# A minibinder for a Mailhella type III secretion chaperone

The target was a type III secretion system chaperone from Mailhella. Its binding site combined a helix, whose small alanine and glycine residues lay between charged ones, with a neighboring β-sheet and its loops.

Target sequence: MASPLQQTADIITRAAGWEHATPDEEGCFHFSLEGGLDFSLFSPENRTGILLSSLGKAPESDEEVRRLAALAAGCLKKRRSVFSIGEHGLELHRAFPLSSASESFLIPEVRDFLNDLAWWKRQISGGGASMNKSSSPFSLPFGNWFPG

Starting sequence of the 91-residue binder: MSKRYRVEVTRSRYPVEWMARPGEEVEAYSVRVEREDGEEIPNDDMLEVVELAREAFEREVGAKPSIWHIAPPSPDPNVVYVDFAFERPKQ

Predicted structure:
């Protein structure tokens, strides 16, 4: 019988049309998507599923740290993924109960996480090297990655 | 002239475990920044708000934060939470 975390991963891969995923030695699943939208799925206590992605190294200047923190605080009304800044770098995560990991719950959670991730990648890279053809939050290239 | 904000620092008893790496011990605090007139905190004020939170944390704790964790949305639009953690030096 597959673990709850493996069942969660299977729901994601099946819905996205991805190859079956197997965990690494520590029980974490890793997914790599186009555009550098890489994320991990893990559960440190086998109760809470966590979607996690790195957004790069933390900035060295206090001014930039404050700017990113203010940006994160300002976008919480629209984006519910959690942004953190620390010595481990910049990270984005989302937590959900594994008992709630049905397809109808999970797919919107993963979609919203990936949309937030794409948006955050633009904000972090766009701080200096903005190309800004898109004037809105990123529309992920996932128009059909969840066939429905 | 700016909007008035009330700031309260509370020591957390339940640090978010994924923010502390294995073998690390962190002290966590939640800083509540509330706009006193009850109106929504506008996005233009967020730099001031996070700075108020940082200042309050550093004054209360006497250390710079090593982790900033922007808390989930408050149900109250006049309130923002900023969570901080720092690694306690080991003896």
């Amino acid at each position: 019988m597959a673990s709850p975390l493996q069942q969660t991963a299977d729901i994601i891969t099946r819905a996205a049309g991805w190859e079956h995923a197997t965990p690494d030695e520590e029980g974490c699943f890793h997914f790599s998507l186009e555009g550098g939208l890489d994320f991990s799925l893990f559960s440190p206590e086998n109760r809470t599923g966590i979607l996690l992605s790195s957004l790069g190294k933390a900035p060295e200047s206090d001014e930039e740290v404050r700017r990113l923190a203010a940006l994160a605080a300002g976008c919480l009304k629209k984006r519910r993924s959690v942004f953190s800044i620390g010595e481990h770098g910049l990270e984005l995560h989302r937590a959900f109960p594994l008992s709630s990991a049905s397809e109808s719950f999970l797919i919107p959670e993963v979609r919203d996480f990936l949309n937030d991730l794409a948006w955050w990648k633009r904000q972090i890279s766009g701080g200096g090297a903005s190309m800004n053809k898109s004037s809105s939050p990123f529309s992920l290239p996932f128009g059909n990655w969840f066939p429905g | 002239m700016s909007k008035r904000y009330r700031v309260e620092v509370t020591r957390s008893r339940y640090p978010v475990e994924w923010m502390a790496r294995p073998g690390e011990e962190v002290e966590a605090y939640s800083v509540r920044v509330e706009r006193e007139d009850g109106e929504e905190i506008p996005n233009d004020d967020m730099l001031e708000v996070v700075e108020l939170a940082r200042e309050a944390f550093e004054r209360e704790v006497g250390a710079k934060p090593s982790i900033w964790h922007i808390a989930p949305p408050s149900p109250d639009p006049n309130v923002v939470y900023v969570d901080f953690a720092f690694e306690r030096p080991k003896q």

The structures and binding effects described here, however plausible, were computed and not measured. Each variant was compared with the template, meaning the best design up to that point.

## Binder helix 1 and the loop before it

Mutating binder Ile41 to Leu lowered computed binding. This loop residue had only grazed target Lys77, and the variant could not be placed reliably on the target. The two side chains differ only in branching, so local packing may have mattered, but the contacts did not explain the loss.

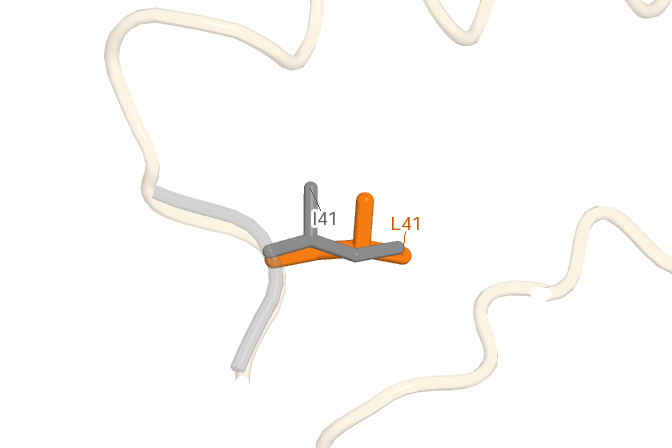
Ile41 to Leu, overlaid on the template's pose, with the old side chain gray and the new one orange; target residues, blue in close-ups, were too distant to draw. Dashes in these pictures mark polar contacts in a single prediction; the text goes by what most predictions agree on, which may be fewer bonds.

Changing Leu47 to Arg in binder helix 1 was predicted to stabilize the complex, and this variant became the template. Leucine had rested against target Arg66 and Ala70, whereas arginine kept only Ala70. Elsewhere, binder Tyr14 gained a hydrogen bond to target His93, and binder Trp18 reached target Phe42 and Pro44. Arginine's nonpolar stem and charged tip may suit a position at the edge of a hydrophobic patch.

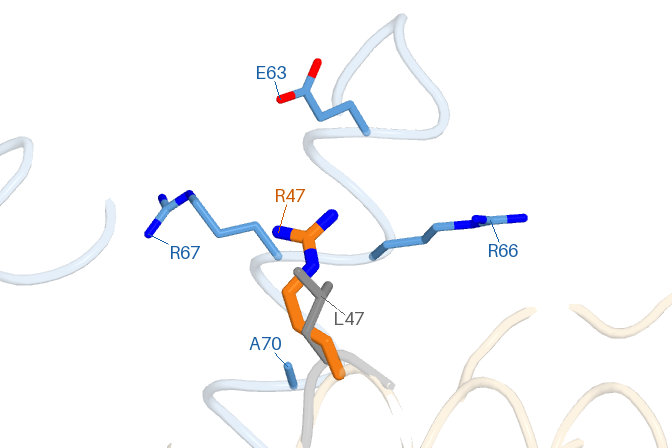
Leu47 to Arg, with target Glu63, Arg66, Arg67 and Ala70.

## The target's sheet and adjoining loops

With Ile67 to Lys, in binder strand 3, the design ranked far worse. Isoleucine had made only marginal contact with target Ile85, yet the variant had no dependable binding pose. The β-branched, hydrophobic side chain may have supported the binder's own strand in a way that flexible, charged lysine could not.

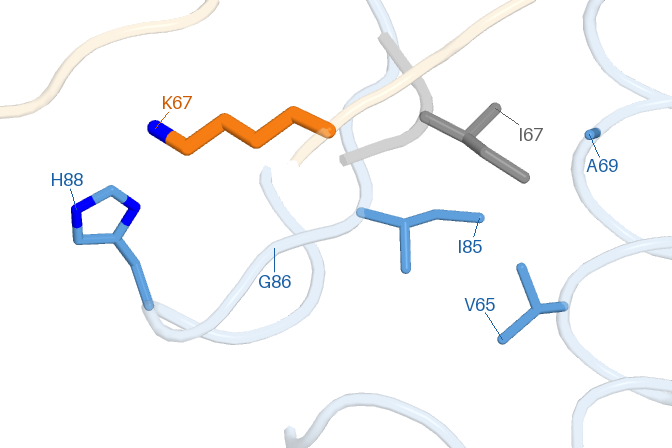
Ile67 to Lys, overlaid on the template's pose, with target Val65, Ala69, Ile85, Gly86 and His88.

The predicted effect of Tyr14 to Ser, in a binder loop, was negative. Tyrosine had lain against target Val82, His93 and Ala95 and hydrogen-bonded to the histidine, while serine made no lasting contact. Serine also carries a hydroxyl, but presumably lacked the ring's reach and packing surface.

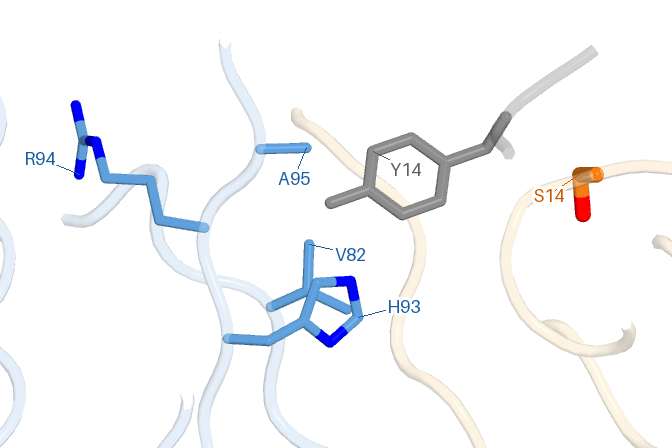
Tyr14 to Ser, with target Val82, His93, Arg94 and Ala95.

Computed binding went up with His69 to Leu in binder strand 3, and the mutation was carried forward. In the template, histidine had only skimmed target Val82 and Phe83. Leucine settled against target Val82 and Ser84, suggesting that an aliphatic side chain fitted this face of the strand better than a polar ring.

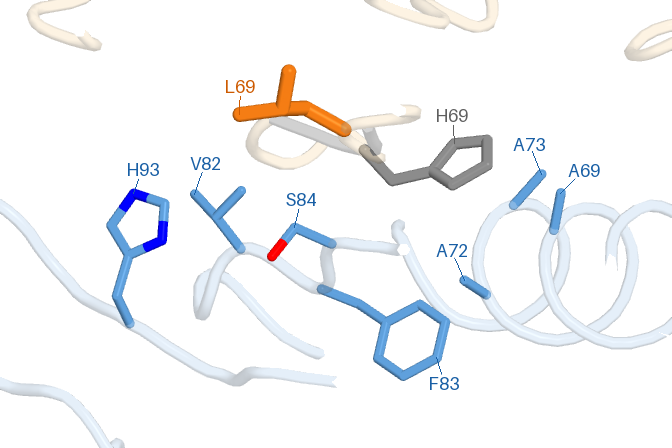
His69 to Leu, with target residues including Val82, Phe83, Ser84 and His93.

On this new template, binder Ile67 to Lys ranked worse. Both side chains made only glancing contacts around target Ile85 and Gly86, and lysine approached target Glu91 without forming a salt bridge. Binder Tyr14 also lost its hold on target His93, so the cost may have been indirect.

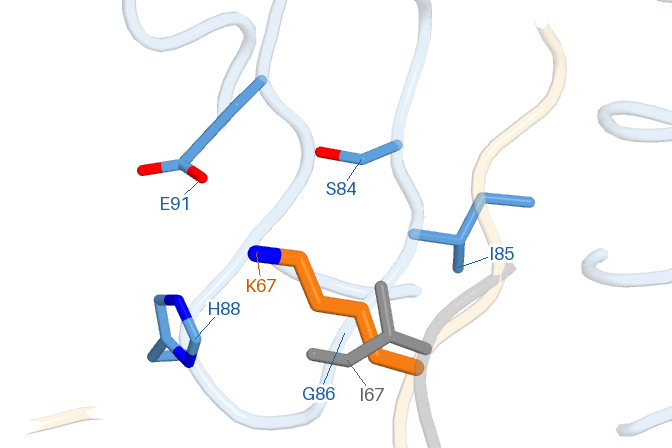
Ile67 to Lys, with target Ser84, Ile85, Gly86, His88 and Glu91.

The binder loop mutation Trp18 to Arg was predicted to destabilize the complex. Tryptophan had covered a largely hydrophobic patch formed by target Phe42, Pro44, Ile50, Leu52 and His93. Of these, arginine retained Phe42 and Leu52, and it added a salt bridge to target Glu91. The charge pair apparently could not repay the lost packing.

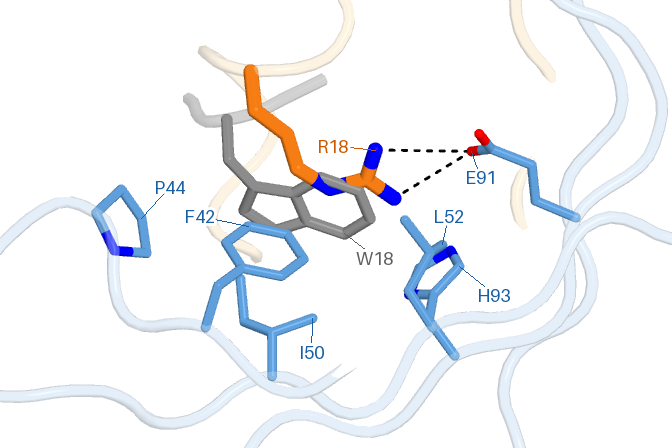
Trp18 to Arg, with target Phe42, Pro44, Ile50, Leu52, Glu91 and His93.

Changing binder Trp18 to Val also reduced computed binding. Valine reached only target Ile50 and His93, and binder Arg21 lost its salt bridge to target Glu87. Together, the two replacements suggested that the patch favored a broad ring, since neither a long charged chain nor a small hydrophobic one covered it.

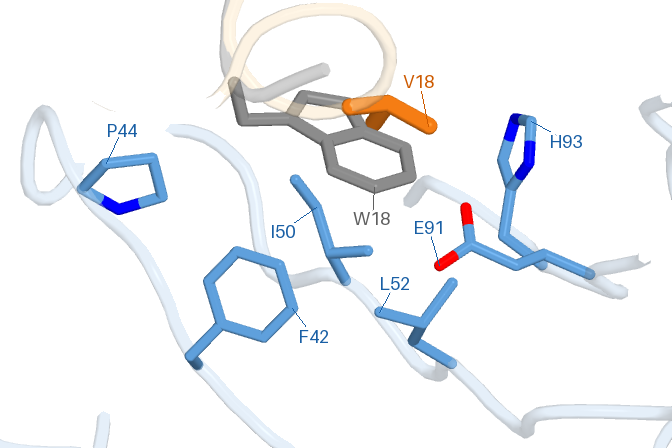
Trp18 to Val, with target Phe42, Pro44, Ile50, Leu52, Glu91 and His93.

## The paired strands and nearby loops

Pro72 to Ile, in the loop after binder strand 3, left computed binding about the same, so proline stayed. Either residue sat against target Val82, which seemed to accept both nonpolar shapes.

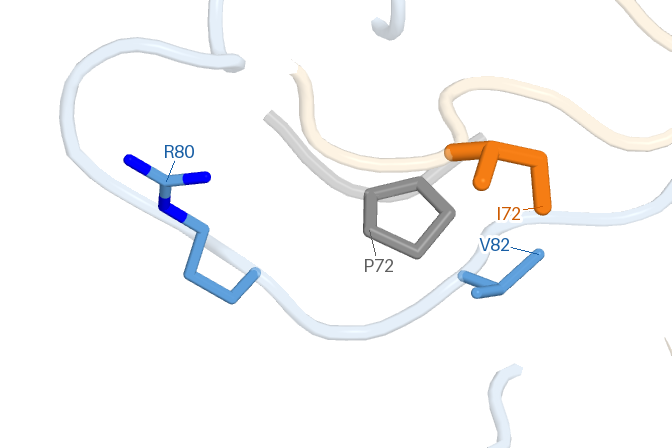
Pro72 to Ile, with target Arg80 and Val82.

Mutating Ile70 to Ala in binder strand 3 sent computed binding sharply down. Isoleucine had nestled among Ala69, Ala72, Ala73 and Leu76 of the target helix. Alanine lost all of that packing, although the backbone hydrogen bond to target Phe83 survived. Because the target's alanines are so short, the binder probably had to supply the bulk that filled this space.

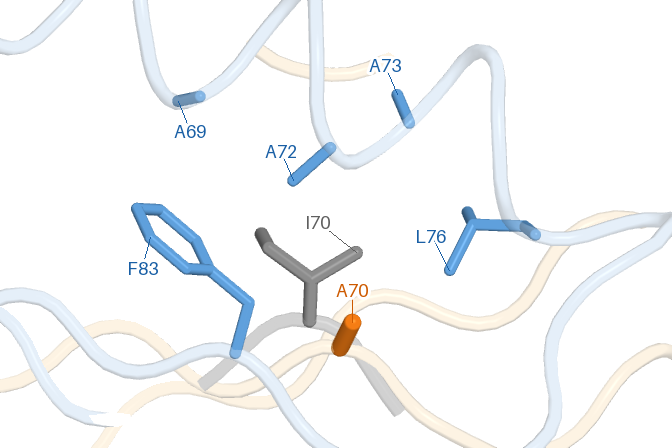
Ile70 to Ala, with target Ala69, Ala72, Ala73, Leu76 and Phe83.

The variant carrying binder Leu69 to Thr ranked worse. Leucine's packing against target Val82 and Ser84 gave way to faint contacts along the same strand. Threonine generally suits β-strands, but like the earlier histidine it is more polar than leucine, and it appeared to fit this surface less closely.

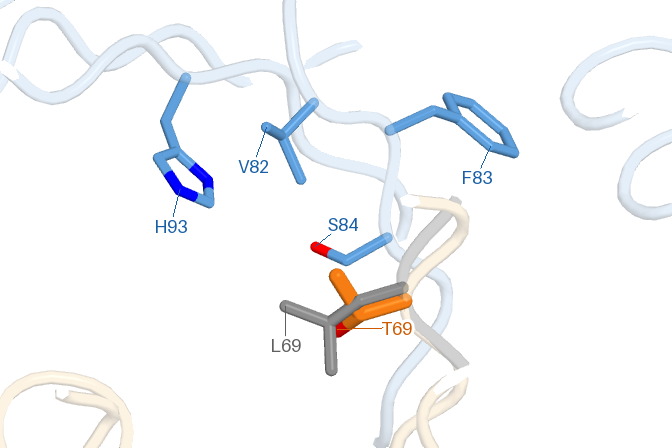
Leu69 to Thr, with target Val82, Phe83, Ser84 and His93.

For the binder loop mutation Arg21 to Lys, the predicted effect was neutral, and the template was retained. Both residues formed a salt bridge with target Glu87, so the positive charge probably mattered more than the group carrying it.

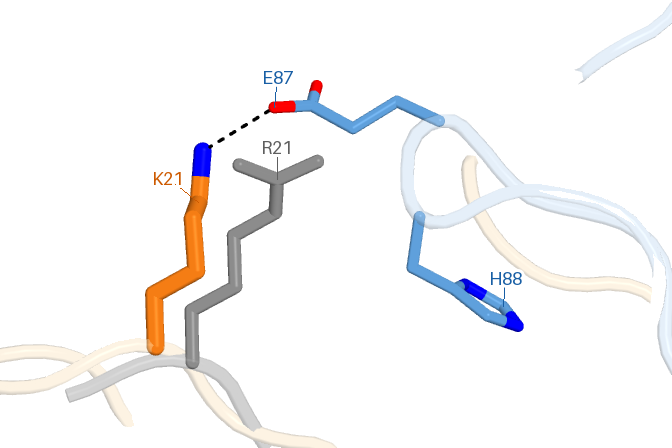
Arg21 to Lys, with target Glu87 and His88.

Trp68 to Ser, in binder strand 3, was predicted to destabilize the complex greatly. Tryptophan had spanned the target's helix and sheet, touching Val65 and Ala69 on one and Ile85 on the other. Serine kept only the backbone hydrogen bond to target Ile85, and binder Ile70 lost contact with target Ala69. As at binder position 70, strand pairing seemed insufficient without side-chain packing.

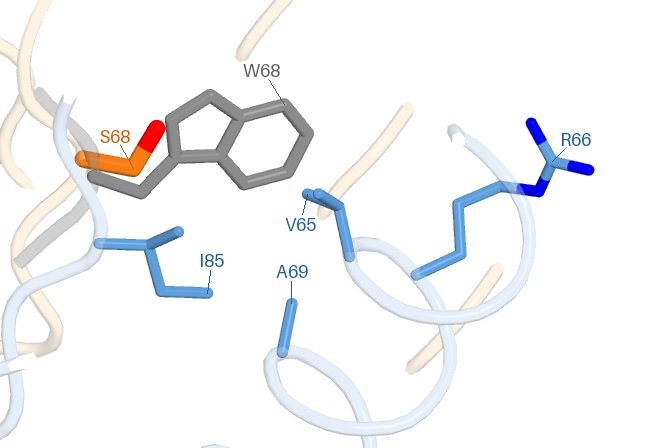
Trp68 to Ser, with target Val65, Arg66, Ala69 and Ile85.

With binder Trp68 to Lys, the predicted effect was strongly negative. No trustworthy pose emerged, so the new contacts could not be read. Lysine is long but lacks the flat face that had covered target Val65, Ala69 and Ile85, and its charge would probably be costly to bury there.

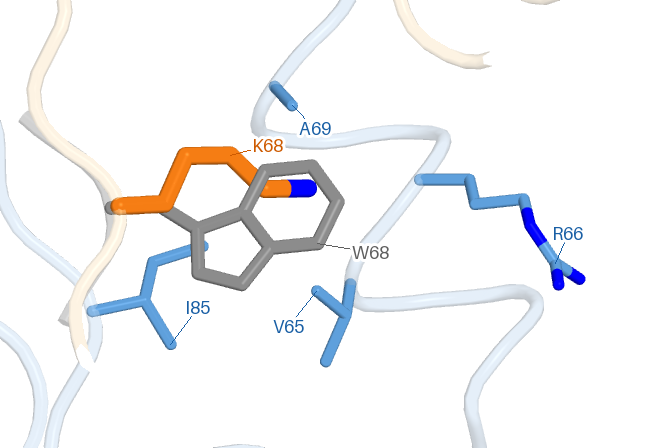
Trp68 to Lys, with target Val65, Arg66, Ala69 and Ile85.

## Around target Arg66 and along binder strand 3

Changing Arg54 to Val in binder helix 1 raised computed binding, and the variant became the template. Arginine had held a positive charge near target Arg66, whereas valine only brushed that residue. Relief of repulsion was a likely explanation. Nearby contacts grew as well: binder Arg47 met target Arg66, binder Val50 met target Ala70, and binder Asn43 hydrogen-bonded to target Lys77.

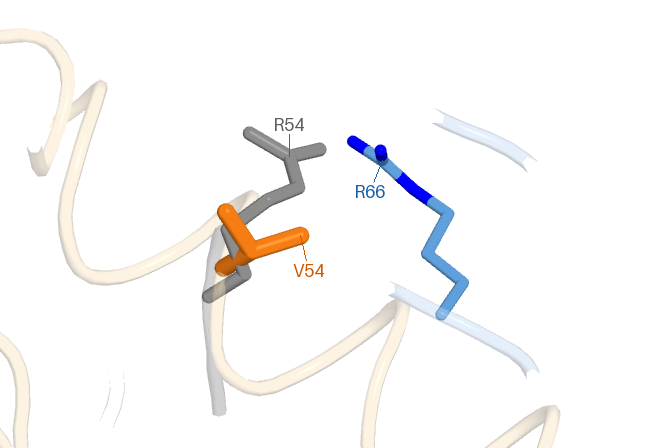
Arg54 to Val, with target Arg66.

In the template containing Val54, binder Ile67 to Lys lowered computed binding. Isoleucine had leaned on target His88, while lysine lay against target Gly86, and binder Tyr14 again lost target His93. Lysine had now fared poorly on three templates, consistent with isoleucine helping to position the strand despite its modest direct contact.

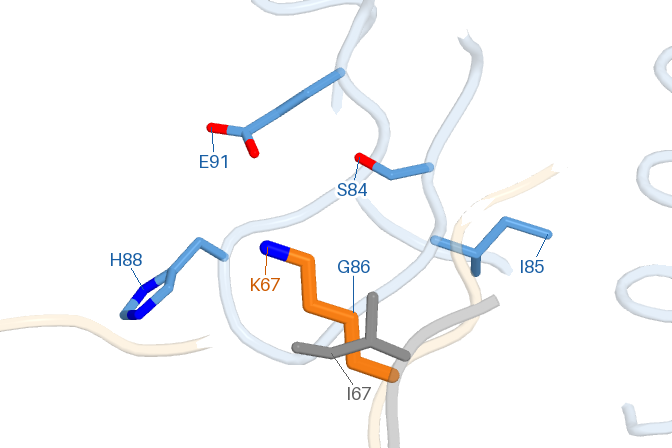
Ile67 to Lys, with target Ser84, Ile85, Gly86, His88 and Glu91.

The variant with binder Trp68 to Glu ranked far worse. Glutamate preserved the backbone hydrogen bond to target Ile85 but gave up the packing against target Val65, Arg66, Ala69 and Ile85, and formed no salt bridge with that arginine. Small polar, positive and negative replacements had all been costly, pointing to loss of the large aromatic surface as the shared cause.

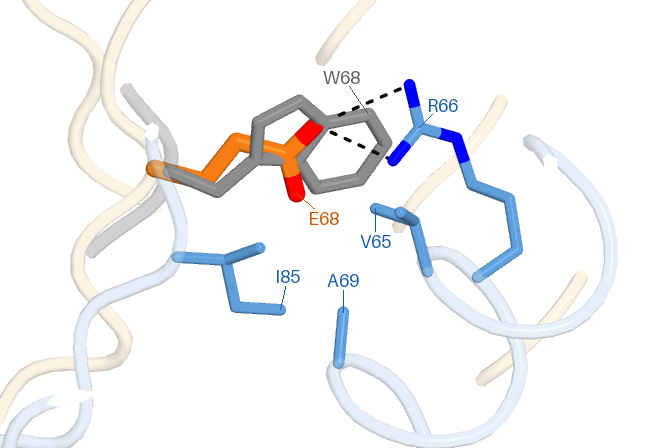
Trp68 to Glu, with target Val65, Arg66, Ala69 and Ile85.

Ala71 to Gly, just beyond binder strand 3, had a positive predicted effect and was kept. Alanine had lightly touched target Leu76, and glycine made similarly faint contact with target Leu76 and Val82. Glycine's backbone freedom may have eased the loop into place, but the contacts did not account for the gain.

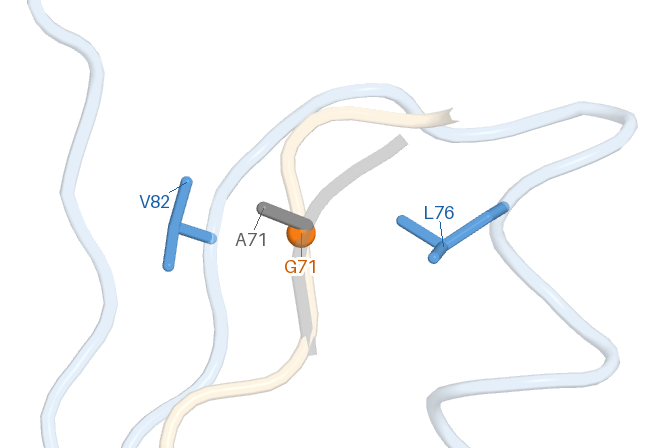
Ala71 to Gly, with target Leu76 and Val82.

Computed binding was essentially unchanged by Ser66 to Asn in binder strand 3, so serine remained. Both small polar residues stayed at the fringe of target Ile85, Gly86 and Glu87. Binder Tyr14 and Pro15 gained packing against target Ala95 while binder Asn43 lost target Gly74, a reminder that shifting contacts need not alter the ranking.

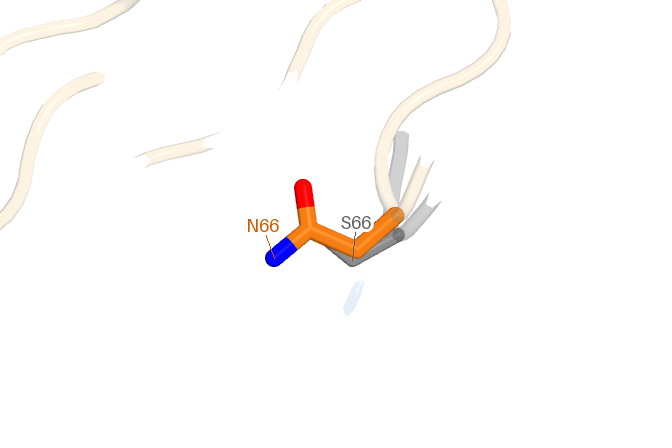
Ser66 to Asn, with no target residue near enough to draw.

## The whole interface

The best design combined Leu47 to Arg, His69 to Leu, Arg54 to Val and Ala71 to Gly. It ranked far better than the start, and its interface was predicted with confidence.

Final sequence: MSKRYRVEVTRSRYPVEWMARPGEEVEAYSVRVEREDGEEIPNDDMREVVELAVEAFEREVGAKPSIWLIGPPSPDPNVVYVDFAFERPKQ

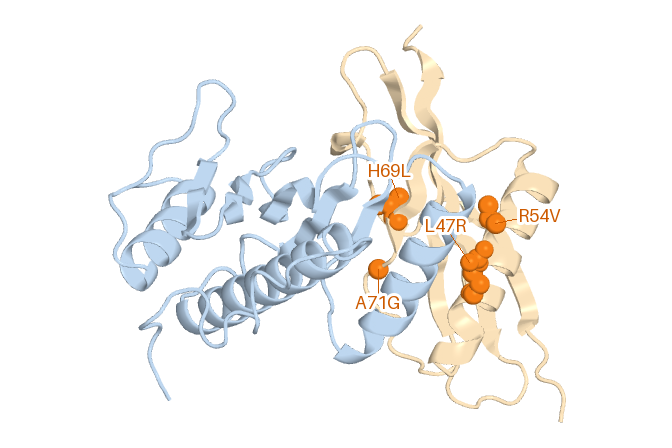
The final complex, with the target pale blue, the binder pale orange and the side chains that differ from the start as orange spheres.

The predictions favored a binder strand paired with the backbone of target Phe83 and Ile85 and carrying substantial hydrophobic side chains. These were Trp68 between the target's helix and sheet, Leu69 over target Val82 and Ser84, and Ile70 against the alanine-rich target helix. On the target's sheet they favored the broad aromatic rings of binder Trp18 and Tyr14, although the tyrosine's contacts varied between models.

Around this core, the preferred design had complementary charges. Binder Arg21, Glu40, Arg47 and Glu51 paired with target Glu87, Lys77, Glu63 and Arg66, respectively, though neither binder glutamate was varied. Uncharged valine was favored at binder position 54 and glycine at 71, while positions 21, 66 and 72 tolerated the replacements tried.

The predictions argued against small or charged residues in place of binder Trp18 or Trp68, against trimming binder Tyr14 or Ile70, and against a polar residue at position 69 or a positive one at 54. They also favored keeping binder Ile41 and Ile67, even though neither side chain made much contact with the target.